Engineer: The target is a ferritin-like domain-containing protein from Paraburkholderia, and the binder is a nanobody. Both sequences follow, with residues numbered sequentially along each chain rather than by an antibody scheme.

Target: MTKPNEHLVDWLRDAYAIEKQAESMLKAQSSRLEHYPELRQRIDQHLEETLCQQALLEGCLDRLGSSPSAMKDLTGRIAAFGQAVGGMTMTDEVVRGAMRGYVFEQAELASYTALIAAARAVGDAKAVQCCEQMLPQELEMGRWLLDYLPDIVAAYMSRSADGRDDAKR

Starting nanobody: EVQLQASGGGLVQPGGSLRLSCAASGIIDSILFISWYRQAPGKQREVVATIWDDGETTYQDSVEGRFTISRDMAKNTVYLQMNSLKPEDTAVYFCNAIATFPSPKQYWGQGTQVTVSS

Predicted starting complex, target first:
Amino acid sequence: MTKPNEHLVDWLRDAYAIEKQAESMLKAQSSRLEHYPELRQRIDQHLEETLCQQALLEGCLDRLGSSPSAMKDLTGRIAAFGQAVGGMTMTDEVVRGAMRGYVFEQAELASYTALIAAARAVGDAKAVQCCEQMLPQELEMGRWLLDYLPDIVAAYMSRSADGRDDAKR
Amino acid sequence: EVQLQASGGGLVQPGGSLRLSCAASGIIDSILFISWYRQAPGKQREVVATIWDDGETTYQDSVEGRFTISRDMAKNTVYLQMNSLKPEDTAVYFCNAIATFPSPKQYWGQGTQVTVSS
């Protein structure tokens, strides 16, 4: 018989795996950006936030007698949202990268919203507290990307009009 | 902001004991938990023990029963008492704090070397 807290643990492990994927994507994106310094800076900030979220999730899993896994299959309930973003590949093109980043953040927002509800349903106040720390960071990153996207597009169009090979990065 | 100062490392023989200290200062009221991590040469950093703001503790399986994490609220210091030390415990030890105000952020102390010579 699967106990309710075993479902919560599985979904927390899913979230950890998604955050490890986010770390990899953010690092790769940051390393490739040469001519979009505001975007690179925000990505580096969010990488630090993502690393903190991994530590929060690990602390929460440790308390529940479990461990995180970077290699977890994303086919659980939360993984339905991970599959929506899991087909997204890294792109060398800055505008497409920003758009994909936004969609990824929305999937994380939905995932943490569901996790908070699950933690409340089983009465795990510490899991609620832990997950509630992460939700605003994903919301703010998504909002920032969307708000800044027109500036990214303007810079990309300007550099492309000048015939520059590096407009994409 | 939170500043962490780790100390107490050293050289000991197998079976010996050490006590690591992690002194926290700055805006520490929002610290949710403090963890000790360790990193052996050529290996990834790993969490060893954690103490939460309500005093709940967790341990990596390999150190449970030998290591004890504790807190002195008056000194704002977290300790890791390491007993029955093994050569496998040789690593640089780091303390880490997760603070939630004004937003979630993690902070690292300087590493302190623990060497258990066989």

How does the starting design sit?

Analyst: It lies across a helical face of the target. In CDR2, Trp52 packs on the target's Gly59, Arg63 and Lys126, Thr58 packs on Asp62 and Arg63, and Asp54 and Glu56 both form salt bridges with Lys126. Glu56 also rests against Arg63. In CDR3, Ile98 packs on Cys52, Ala55 and Leu56, Thr100 and Pro104 pack on Gln133, and Gln106 packs on Cys52. Pro104 also reaches Gln137, with a hydrogen bond from its own backbone. Phe33 of CDR1 covers Leu56, and framework Val47 meets Glu58. Every pose and every verdict on binding here is read from predicted structures; nothing has been measured.

Engineer: Start with CDR1, where Phe33 packs on the target's Leu56. Should p.Phe33Leu go into the affinity-maturation round?

Analyst: Yes; it is predicted to boost binding, so Leu33 joins the incumbent. Leu33 itself only grazes Leu56. Nearby, Asp53 gains a salt bridge with Lys126 while Glu56 gives its own up. The smaller side chain may let CDR2 settle differently, though the contacts only partly explain the gain.

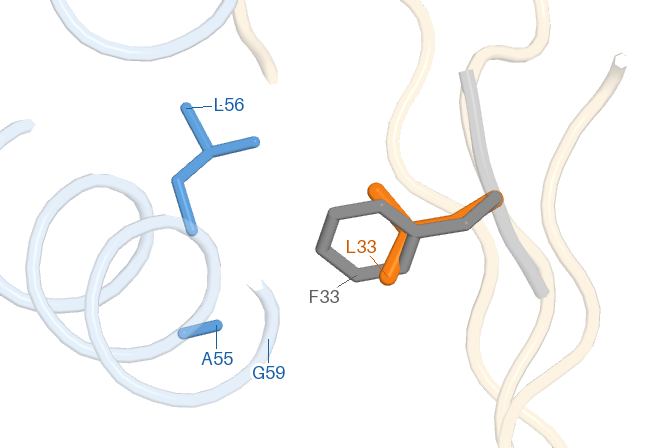
Close-up of p.Phe33Leu, with the old side chain gray, the new one orange and the target's Ala55, Leu56 and Gly59 blue. Each close-up shows one of several predicted models, with close polar atoms joined by dashes; the description keeps to bonds found in a majority of the models.

Engineer: Next, CDR2. Thr58 packs on Asp62 and Arg63. Will the target be bound less tightly after p.Thr58Gln?

Analyst: Yes, far less tightly by prediction, so Thr58 stays. Gln58 keeps both contacts, and its side chain adds a hydrogen bond to the backbone of Gly59. But Trp52 loses its packing on Arg63, and Glu56 loses a salt bridge with that same residue. The longer side chain probably crowds its neighbours, costing more than one hydrogen bond returns.

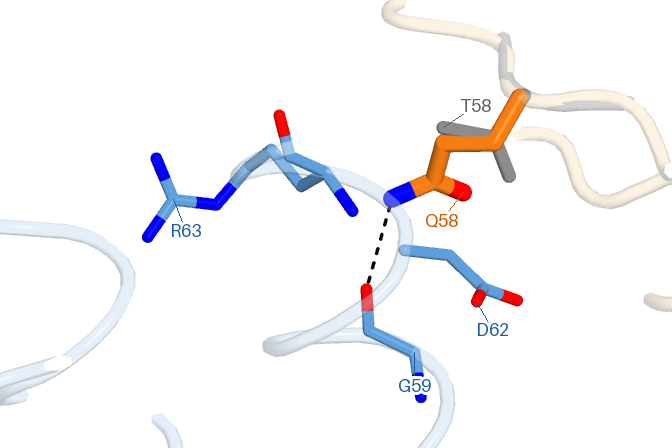
Close-up of p.Thr58Gln, showing the target's Gly59, Asp62 and Arg63.

Engineer: Lys105 in CDR3 makes only slight contact with Cys52. Comment on whether p.Lys105Asn favours or disfavours binding to the target.

Analyst: It is predicted to disfavour binding strongly, and the incumbent is unchanged. Asn105 touches Cys52 just as lightly as the lysine did, so the contacts don't explain the drop.

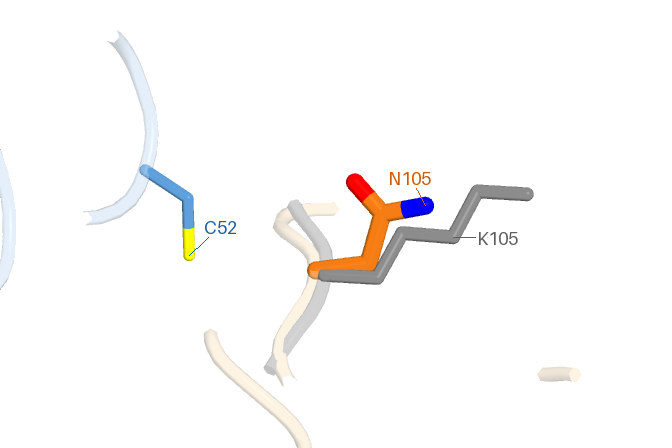
Close-up of p.Lys105Asn beside the target's Cys52.

Engineer: Now a double variant. Thr58 packs on Asp62 and Arg63; Pro104 packs on Gln133 and Gln137 and holds Gln137 through its backbone. Should p.Thr58Ala/p.Pro104His go into the affinity-maturation round?

Analyst: No; the pair is expected to undermine binding badly. The model no longer settles on a pose it can trust, so there are no new contacts to read. Alanine offers less surface, and histidine is a polar ring in place of a compact nonpolar side chain. Either change could contribute, and this variant can't separate them.

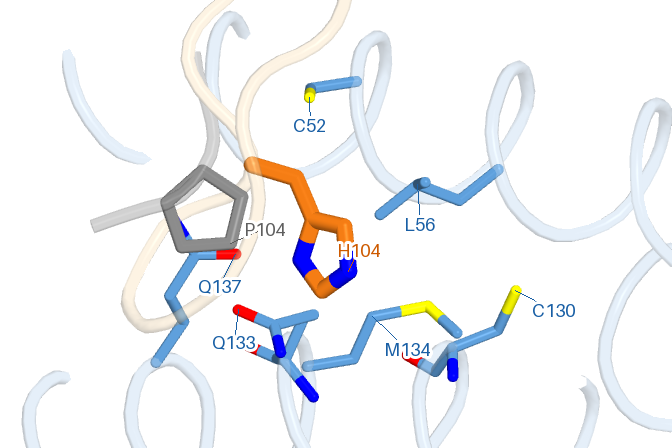
Close-up of p.Pro104His, laid onto the earlier design's pose, with target residues including Cys52, Leu56, Gln133 and Gln137.

Engineer: Back to CDR1. Leu32 lightly touches Leu56, Lys126 and Gln129. Will the target be bound less tightly after p.Leu32Phe?

Analyst: Yes, much less tightly, as modelled. The variant has no dependable placement on the target. Leu32 makes too little contact for its loss alone to account for this; perhaps the bulkier aromatic ring doesn't fit.

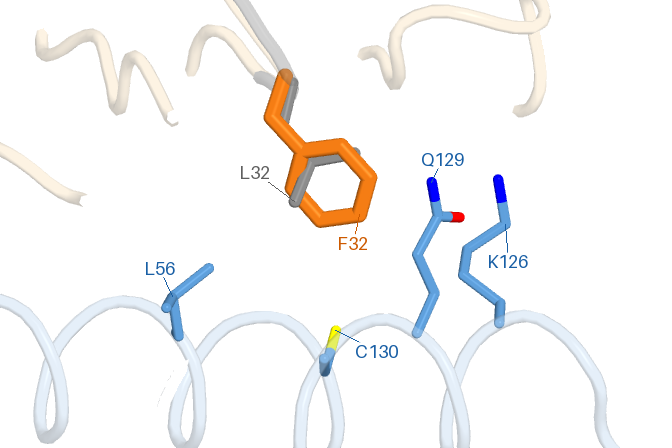
Close-up of p.Leu32Phe near the target's Leu56, Lys126, Gln129 and Cys130.

Engineer: Thr58 again, against Asp62 and Arg63. Comment on whether p.Thr58Pro favours or disfavours binding to the target.

Analyst: It is predicted to disfavour binding, and by a wide margin. The predicted complex falls apart into uncertainty. Proline's rigid ring restricts the backbone, which may disturb how this part of CDR2 is held.

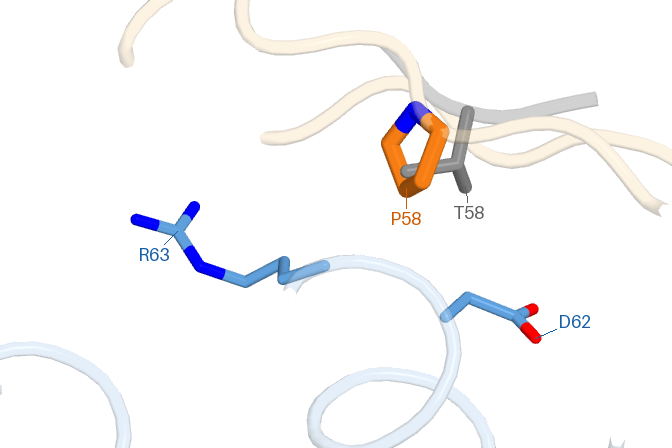
Close-up of p.Thr58Pro beside the target's Asp62 and Arg63.

Engineer: Another pair. Leu32 has its light contacts with Leu56, Lys126 and Gln129, while Trp52 packs on Gly59, Arg63, Lys126 and now Cys130. Should p.Leu32Thr/p.Trp52Phe go into the affinity-maturation round?

Analyst: No; it is computed to undermine binding severely, and again no reliable pose emerges. Phenylalanine is aromatic but smaller than tryptophan, and threonine is more polar than leucine. Both would be expected to trim nonpolar contact, but the result belongs to the pair.

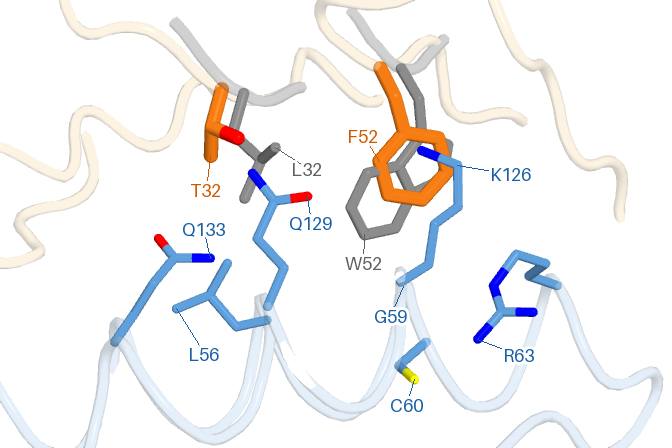
Close-up of p.Leu32Thr/p.Trp52Phe, with target residues including Leu56, Gly59, Arg63, Lys126 and Gln129.

Engineer: Leu32 once more, with the same light contacts. Will the target be bound less tightly after p.Leu32Tyr?

Analyst: Yes, far less tightly according to the prediction. The binder's position can't be called with any confidence. Like phenylalanine, tyrosine is a larger, aromatic replacement, so poor tolerance of bulk here remains a plausible reading.

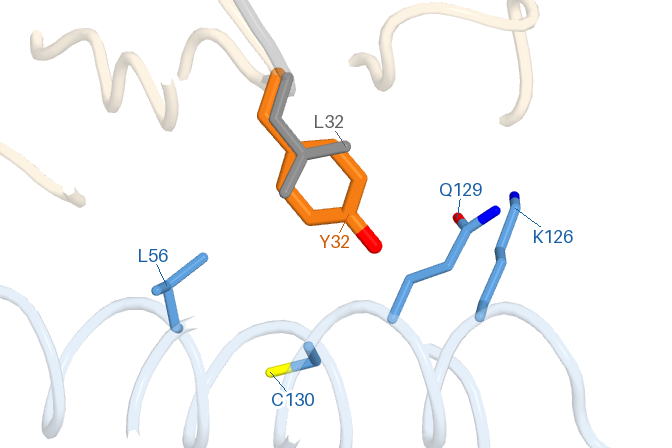
Close-up of p.Leu32Tyr near the target's Leu56, Lys126, Gln129 and Cys130.

Engineer: In the incumbent, Glu56 packs on Arg63 and forms a salt bridge with it, and Pro104 has its contacts with Gln133 and Gln137, including the backbone hydrogen bond. Comment on whether p.Glu56Met/p.Pro104Tyr favours or disfavours binding to the target.

Analyst: Together the mutations are predicted to disfavour it heavily. No trustworthy interface remains in the model. Methionine carries no charge to pair with Arg63, and tyrosine puts a large polar-tipped ring where proline was; the blame can't be divided.

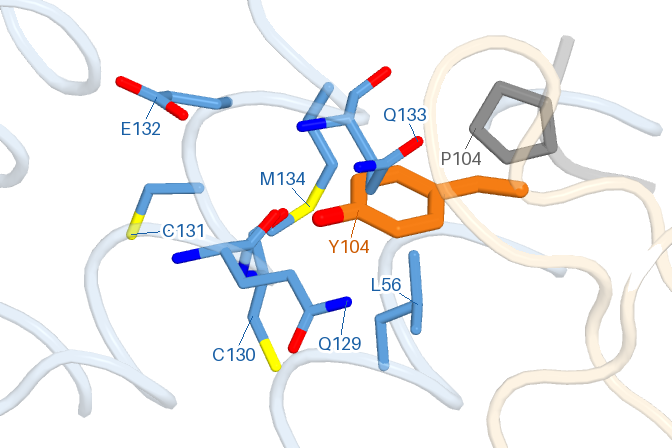
Close-up of p.Pro104Tyr, laid onto the earlier design's pose, with target residues including Leu56, Gln129, Gln133 and Met134.

Engineer: Take Pro104 alone, then, still on Gln133 and Gln137. Should p.Pro104Gly go into the affinity-maturation round?

Analyst: No; it is predicted to undermine binding by a large margin. The pose is lost here too, this time with a single mutation responsible. Glycine has no side chain to pack with and makes the loop more flexible, a likely reason.

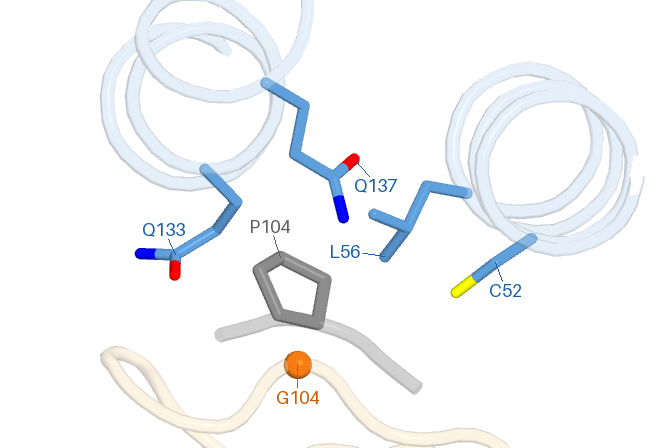
Close-up of p.Pro104Gly, laid onto the earlier design's pose, with the target's Cys52, Leu56, Gln133 and Gln137.

Engineer: Leu33 grazes Leu56, and Lys105 grazes Cys52. Will the target be bound less tightly after p.Leu33His/p.Lys105His?

Analyst: Yes, much less tightly, as computed. His33 lightly meets Ala55 and Leu56, and His105 still brushes Cys52. The visible losses are in CDR2: Trp52 leaves Cys130, Asp53 drops its salt bridge with Lys126, and Glu56 drops its own with Arg63. Polar histidine may suit the spot by Leu56 poorly, but Lys105 changed too, so neither mutation can be singled out.

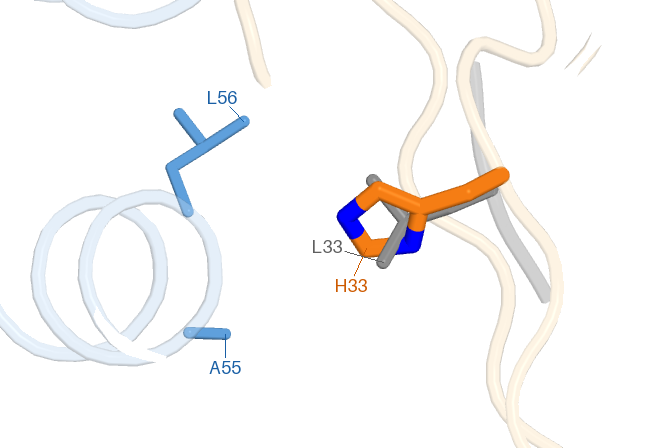
Close-up of p.Leu33His beside the target's Ala55 and Leu56.

Engineer: Glu56 packs on Arg63 and pairs with it by charge; Ser103 only skims Gln137. Comment on whether p.Glu56Lys/p.Ser103Arg favours or disfavours binding to the target.

Analyst: It is predicted to favour binding, and both mutations enter the incumbent. Arg103 forms salt bridges with Glu49 and Glu140, a natural match of opposite charges. Lys56 still packs on Arg63 without the salt bridge, while Asp54 switches its own from Lys126 to Arg63. The new acidic partners probably help, but the gain belongs to the pair.

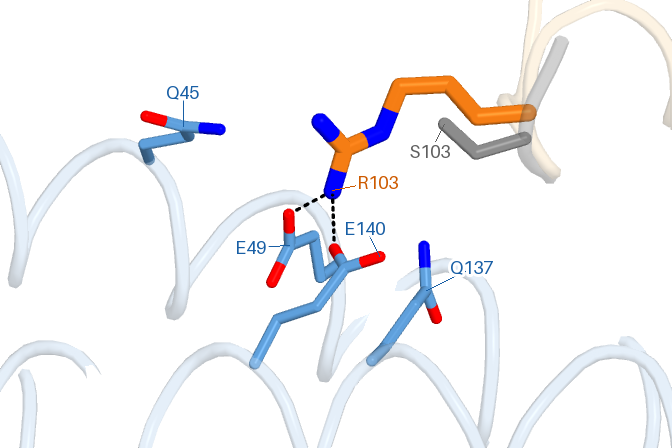
Close-up of p.Ser103Arg with the target's Gln45, Glu49, Gln137 and Glu140.

Engineer: Leu32 lightly touches Leu56, Lys126, Gln129 and Cys130, and Arg103 holds Glu49 and Glu140. Should p.Leu32Gly/p.Arg103Asp go into the affinity-maturation round?

Analyst: No; it is expected to undermine binding greatly. The binder moves to a different pose, where Asp103 packs on and pairs with the target's Arg96, and Gly32 just reaches Ser24. Reversing the charge at 103 would set it against Glu49 and Glu140, which may favour the move, though the loss of Leu32's side chain could matter as well.

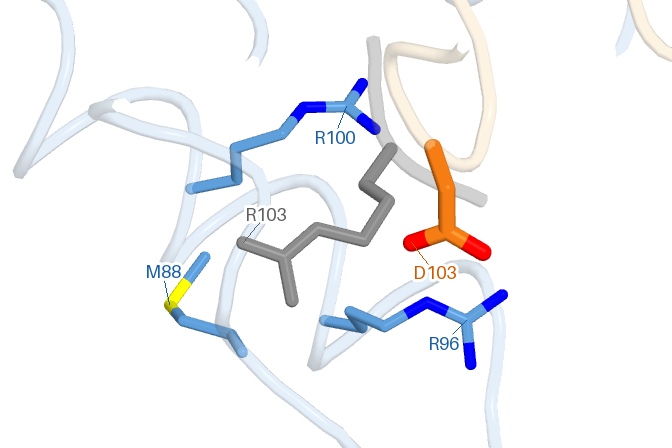
Close-up of p.Arg103Asp, with the old binder laid onto the new pose and the target's Met88, Arg96 and Arg100 drawn.

Engineer: Trp52 packs on Gly59, Arg63, Lys126 and Cys130, and Gln106 packs on Cys52. Will the target be bound less tightly after p.Trp52Tyr/p.Gln106Met?

Analyst: Yes, far less tightly in the predictions, as the pose shifts. Tyr52 now hydrogen-bonds to Glu58, and Met106 packs on Glu48, Leu51 and Cys52. Leu32 and Pro104 gain packing on Leu56, and Lys56 pairs with Asp62. Against that, Asp53 loses Lys126, Asp54 loses Arg63, and Lys56 no longer packs on Arg63. Tyrosine's smaller, more polar ring may be a poor stand-in for tryptophan, but Met106 came along with it.

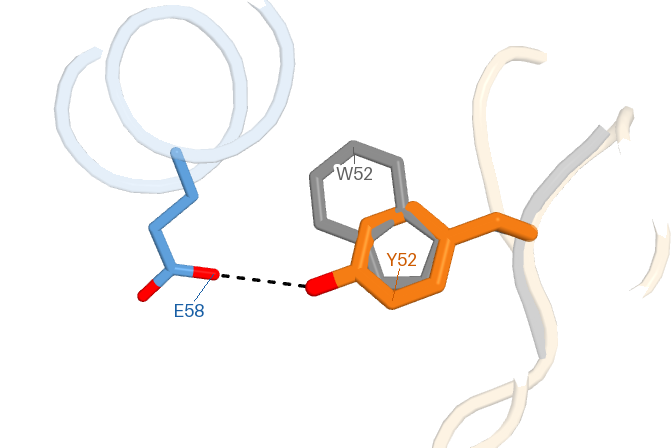
Close-up of p.Trp52Tyr, with the old binder laid onto the new pose and the target's Glu58 drawn.

Engineer: Trp52 has that same four-residue patch, and Pro104 sits on Gln133 and Gln137 with its backbone hydrogen bond. Comment on whether p.Trp52Phe/p.Pro104Leu favours or disfavours binding to the target.

Analyst: The pair is predicted to disfavour binding strongly. The model can't place the binder with conviction. Phenylalanine covers less area than tryptophan, which may matter, but this variant by itself doesn't say which mutation does the harm.

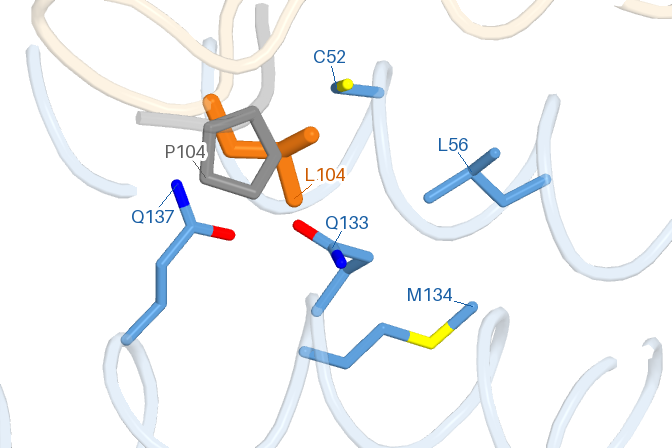
Close-up of p.Pro104Leu from the double variant, with the target's Cys52, Leu56, Gln133, Met134 and Gln137.

Engineer: Keep Trp52 and change only Pro104, which touches Gln133 and Gln137. Should p.Pro104Leu go into the affinity-maturation round?

Analyst: Yes; it is predicted to boost binding, and Leu104 is carried forward. It packs on Cys52, Leu56, Gln133, Met134 and Gln137, and its backbone keeps the hydrogen bond to Gln137. Trp52 adds packing on Leu56. Leucine's larger nonpolar side chain probably suits this patch. The comparison also points to Phe52 as the damaging partner in the previous pair.

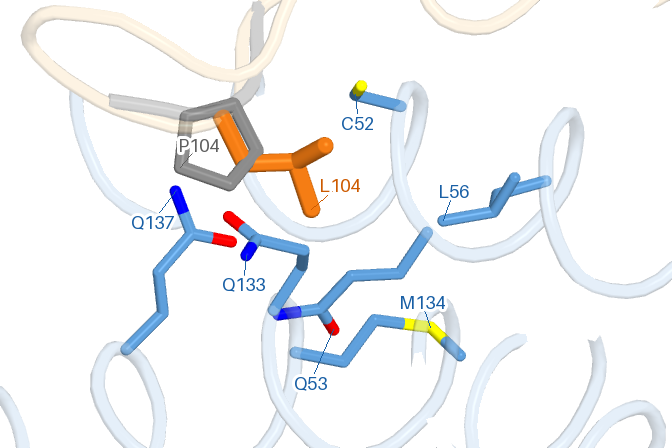
Close-up of p.Pro104Leu from the single variant, with target residues including Cys52, Leu56, Gln133, Met134 and Gln137.

Engineer: Trp52 now packs on Leu56, Gly59, Cys60, Arg63, Lys126 and Cys130. Will the target be bound less tightly after p.Trp52Arg?

Analyst: Yes, by a large predicted margin. No credible pose survives. Arginine lacks the broad aromatic surface and brings positive charge close to Arg63 and Lys126, so repulsion is likely.

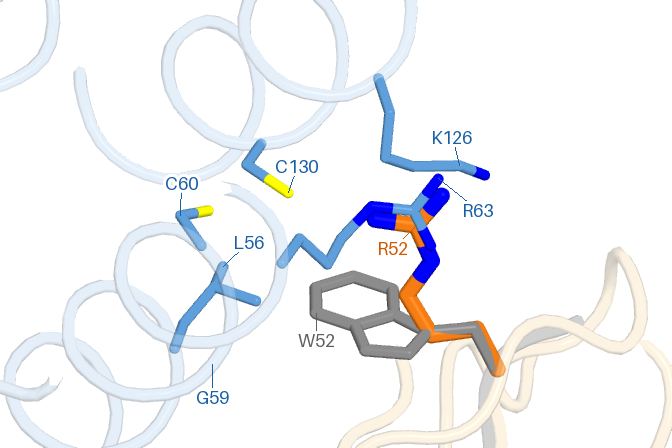
Close-up of p.Trp52Arg, laid onto the earlier design's pose, with the target's Leu56, Gly59, Cys60, Arg63, Lys126 and Cys130.

Engineer: Asp53 forms a salt bridge with Lys126, and Ile98 packs on Cys52, Ala55 and Leu56. Comment on whether p.Asp53Thr/p.Ile98Val favours or disfavours binding to the target.

Analyst: It is predicted to disfavour binding markedly, and the arrangement at the interface can no longer be trusted. Threonine can't offer Lys126 a negative charge, and valine is slightly smaller than isoleucine. Either or both could be at fault.

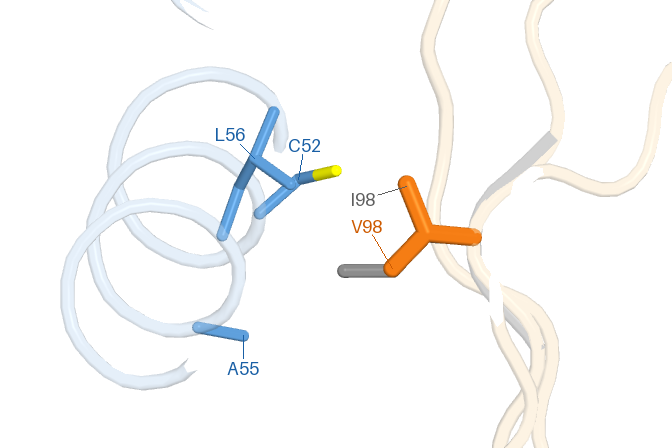
Close-up of p.Ile98Val, laid onto the earlier design's pose, with the target's Cys52, Ala55 and Leu56.

Engineer: So which design stands at the end?

Analyst: The incumbent carrying p.Phe33Leu/p.Glu56Lys/p.Ser103Arg/p.Pro104Leu. It is predicted to bind far better than the starting design, through an interface modelled with confidence.

Final nanobody: EVQLQASGGGLVQPGGSLRLSCAASGIIDSILLISWYRQAPGKQREVVATIWDDGKTTYQDSVEGRFTISRDMAKNTVYLQMNSLKPEDTAVYFCNAIATFPRLKQYWGQGTQVTVSS

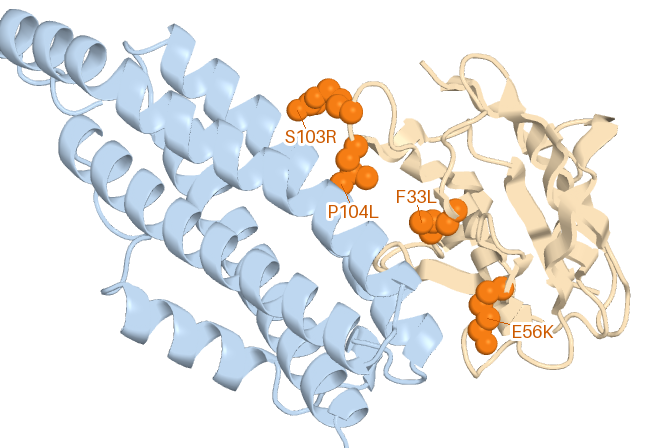
The whole final complex, with the target pale blue, the binder pale orange and the side chains that differ from the start as orange spheres.

Engineer: What does this target want from a binder?

Analyst: The predictions favor a nonpolar centre with charges matched around it. Trp52 is the broad aromatic anchor. Arginine fails there alone, phenylalanine fails even beside the helpful Leu104, and tyrosine fails in a pair. At 104, they favor leucine, which reaches Cys52, Leu56 and Met134. Glycine fails there alone; histidine and tyrosine fail only in company, so the case against them is weaker.

Around that centre, acids at 53 and 54 suit Lys126 and Arg63, and a base at 103 suits Glu49. Lys56 arrived together with Arg103, so its own value is unsettled, as is the separate cost of losing Asp53.

Some positions reward restraint. Thr58 is best left alone: glutamine and proline each fail there, and alanine fails in a pair. Leu32 touches little, yet neither phenylalanine nor tyrosine is tolerated. Leucine is preferred to phenylalanine at 33. Lys105 is worth keeping, for reasons the contacts don't show. Ile98 and Gln106 both face Cys52, but were changed only alongside other residues, so keeping them is the cautious choice. Val47 and Thr100 also make contact and were never varied.

What to avoid, then, is trimming or charging the tryptophan position, removing the side chain at 104, adding aromatic bulk at 32, and placing charges opposite their own kind.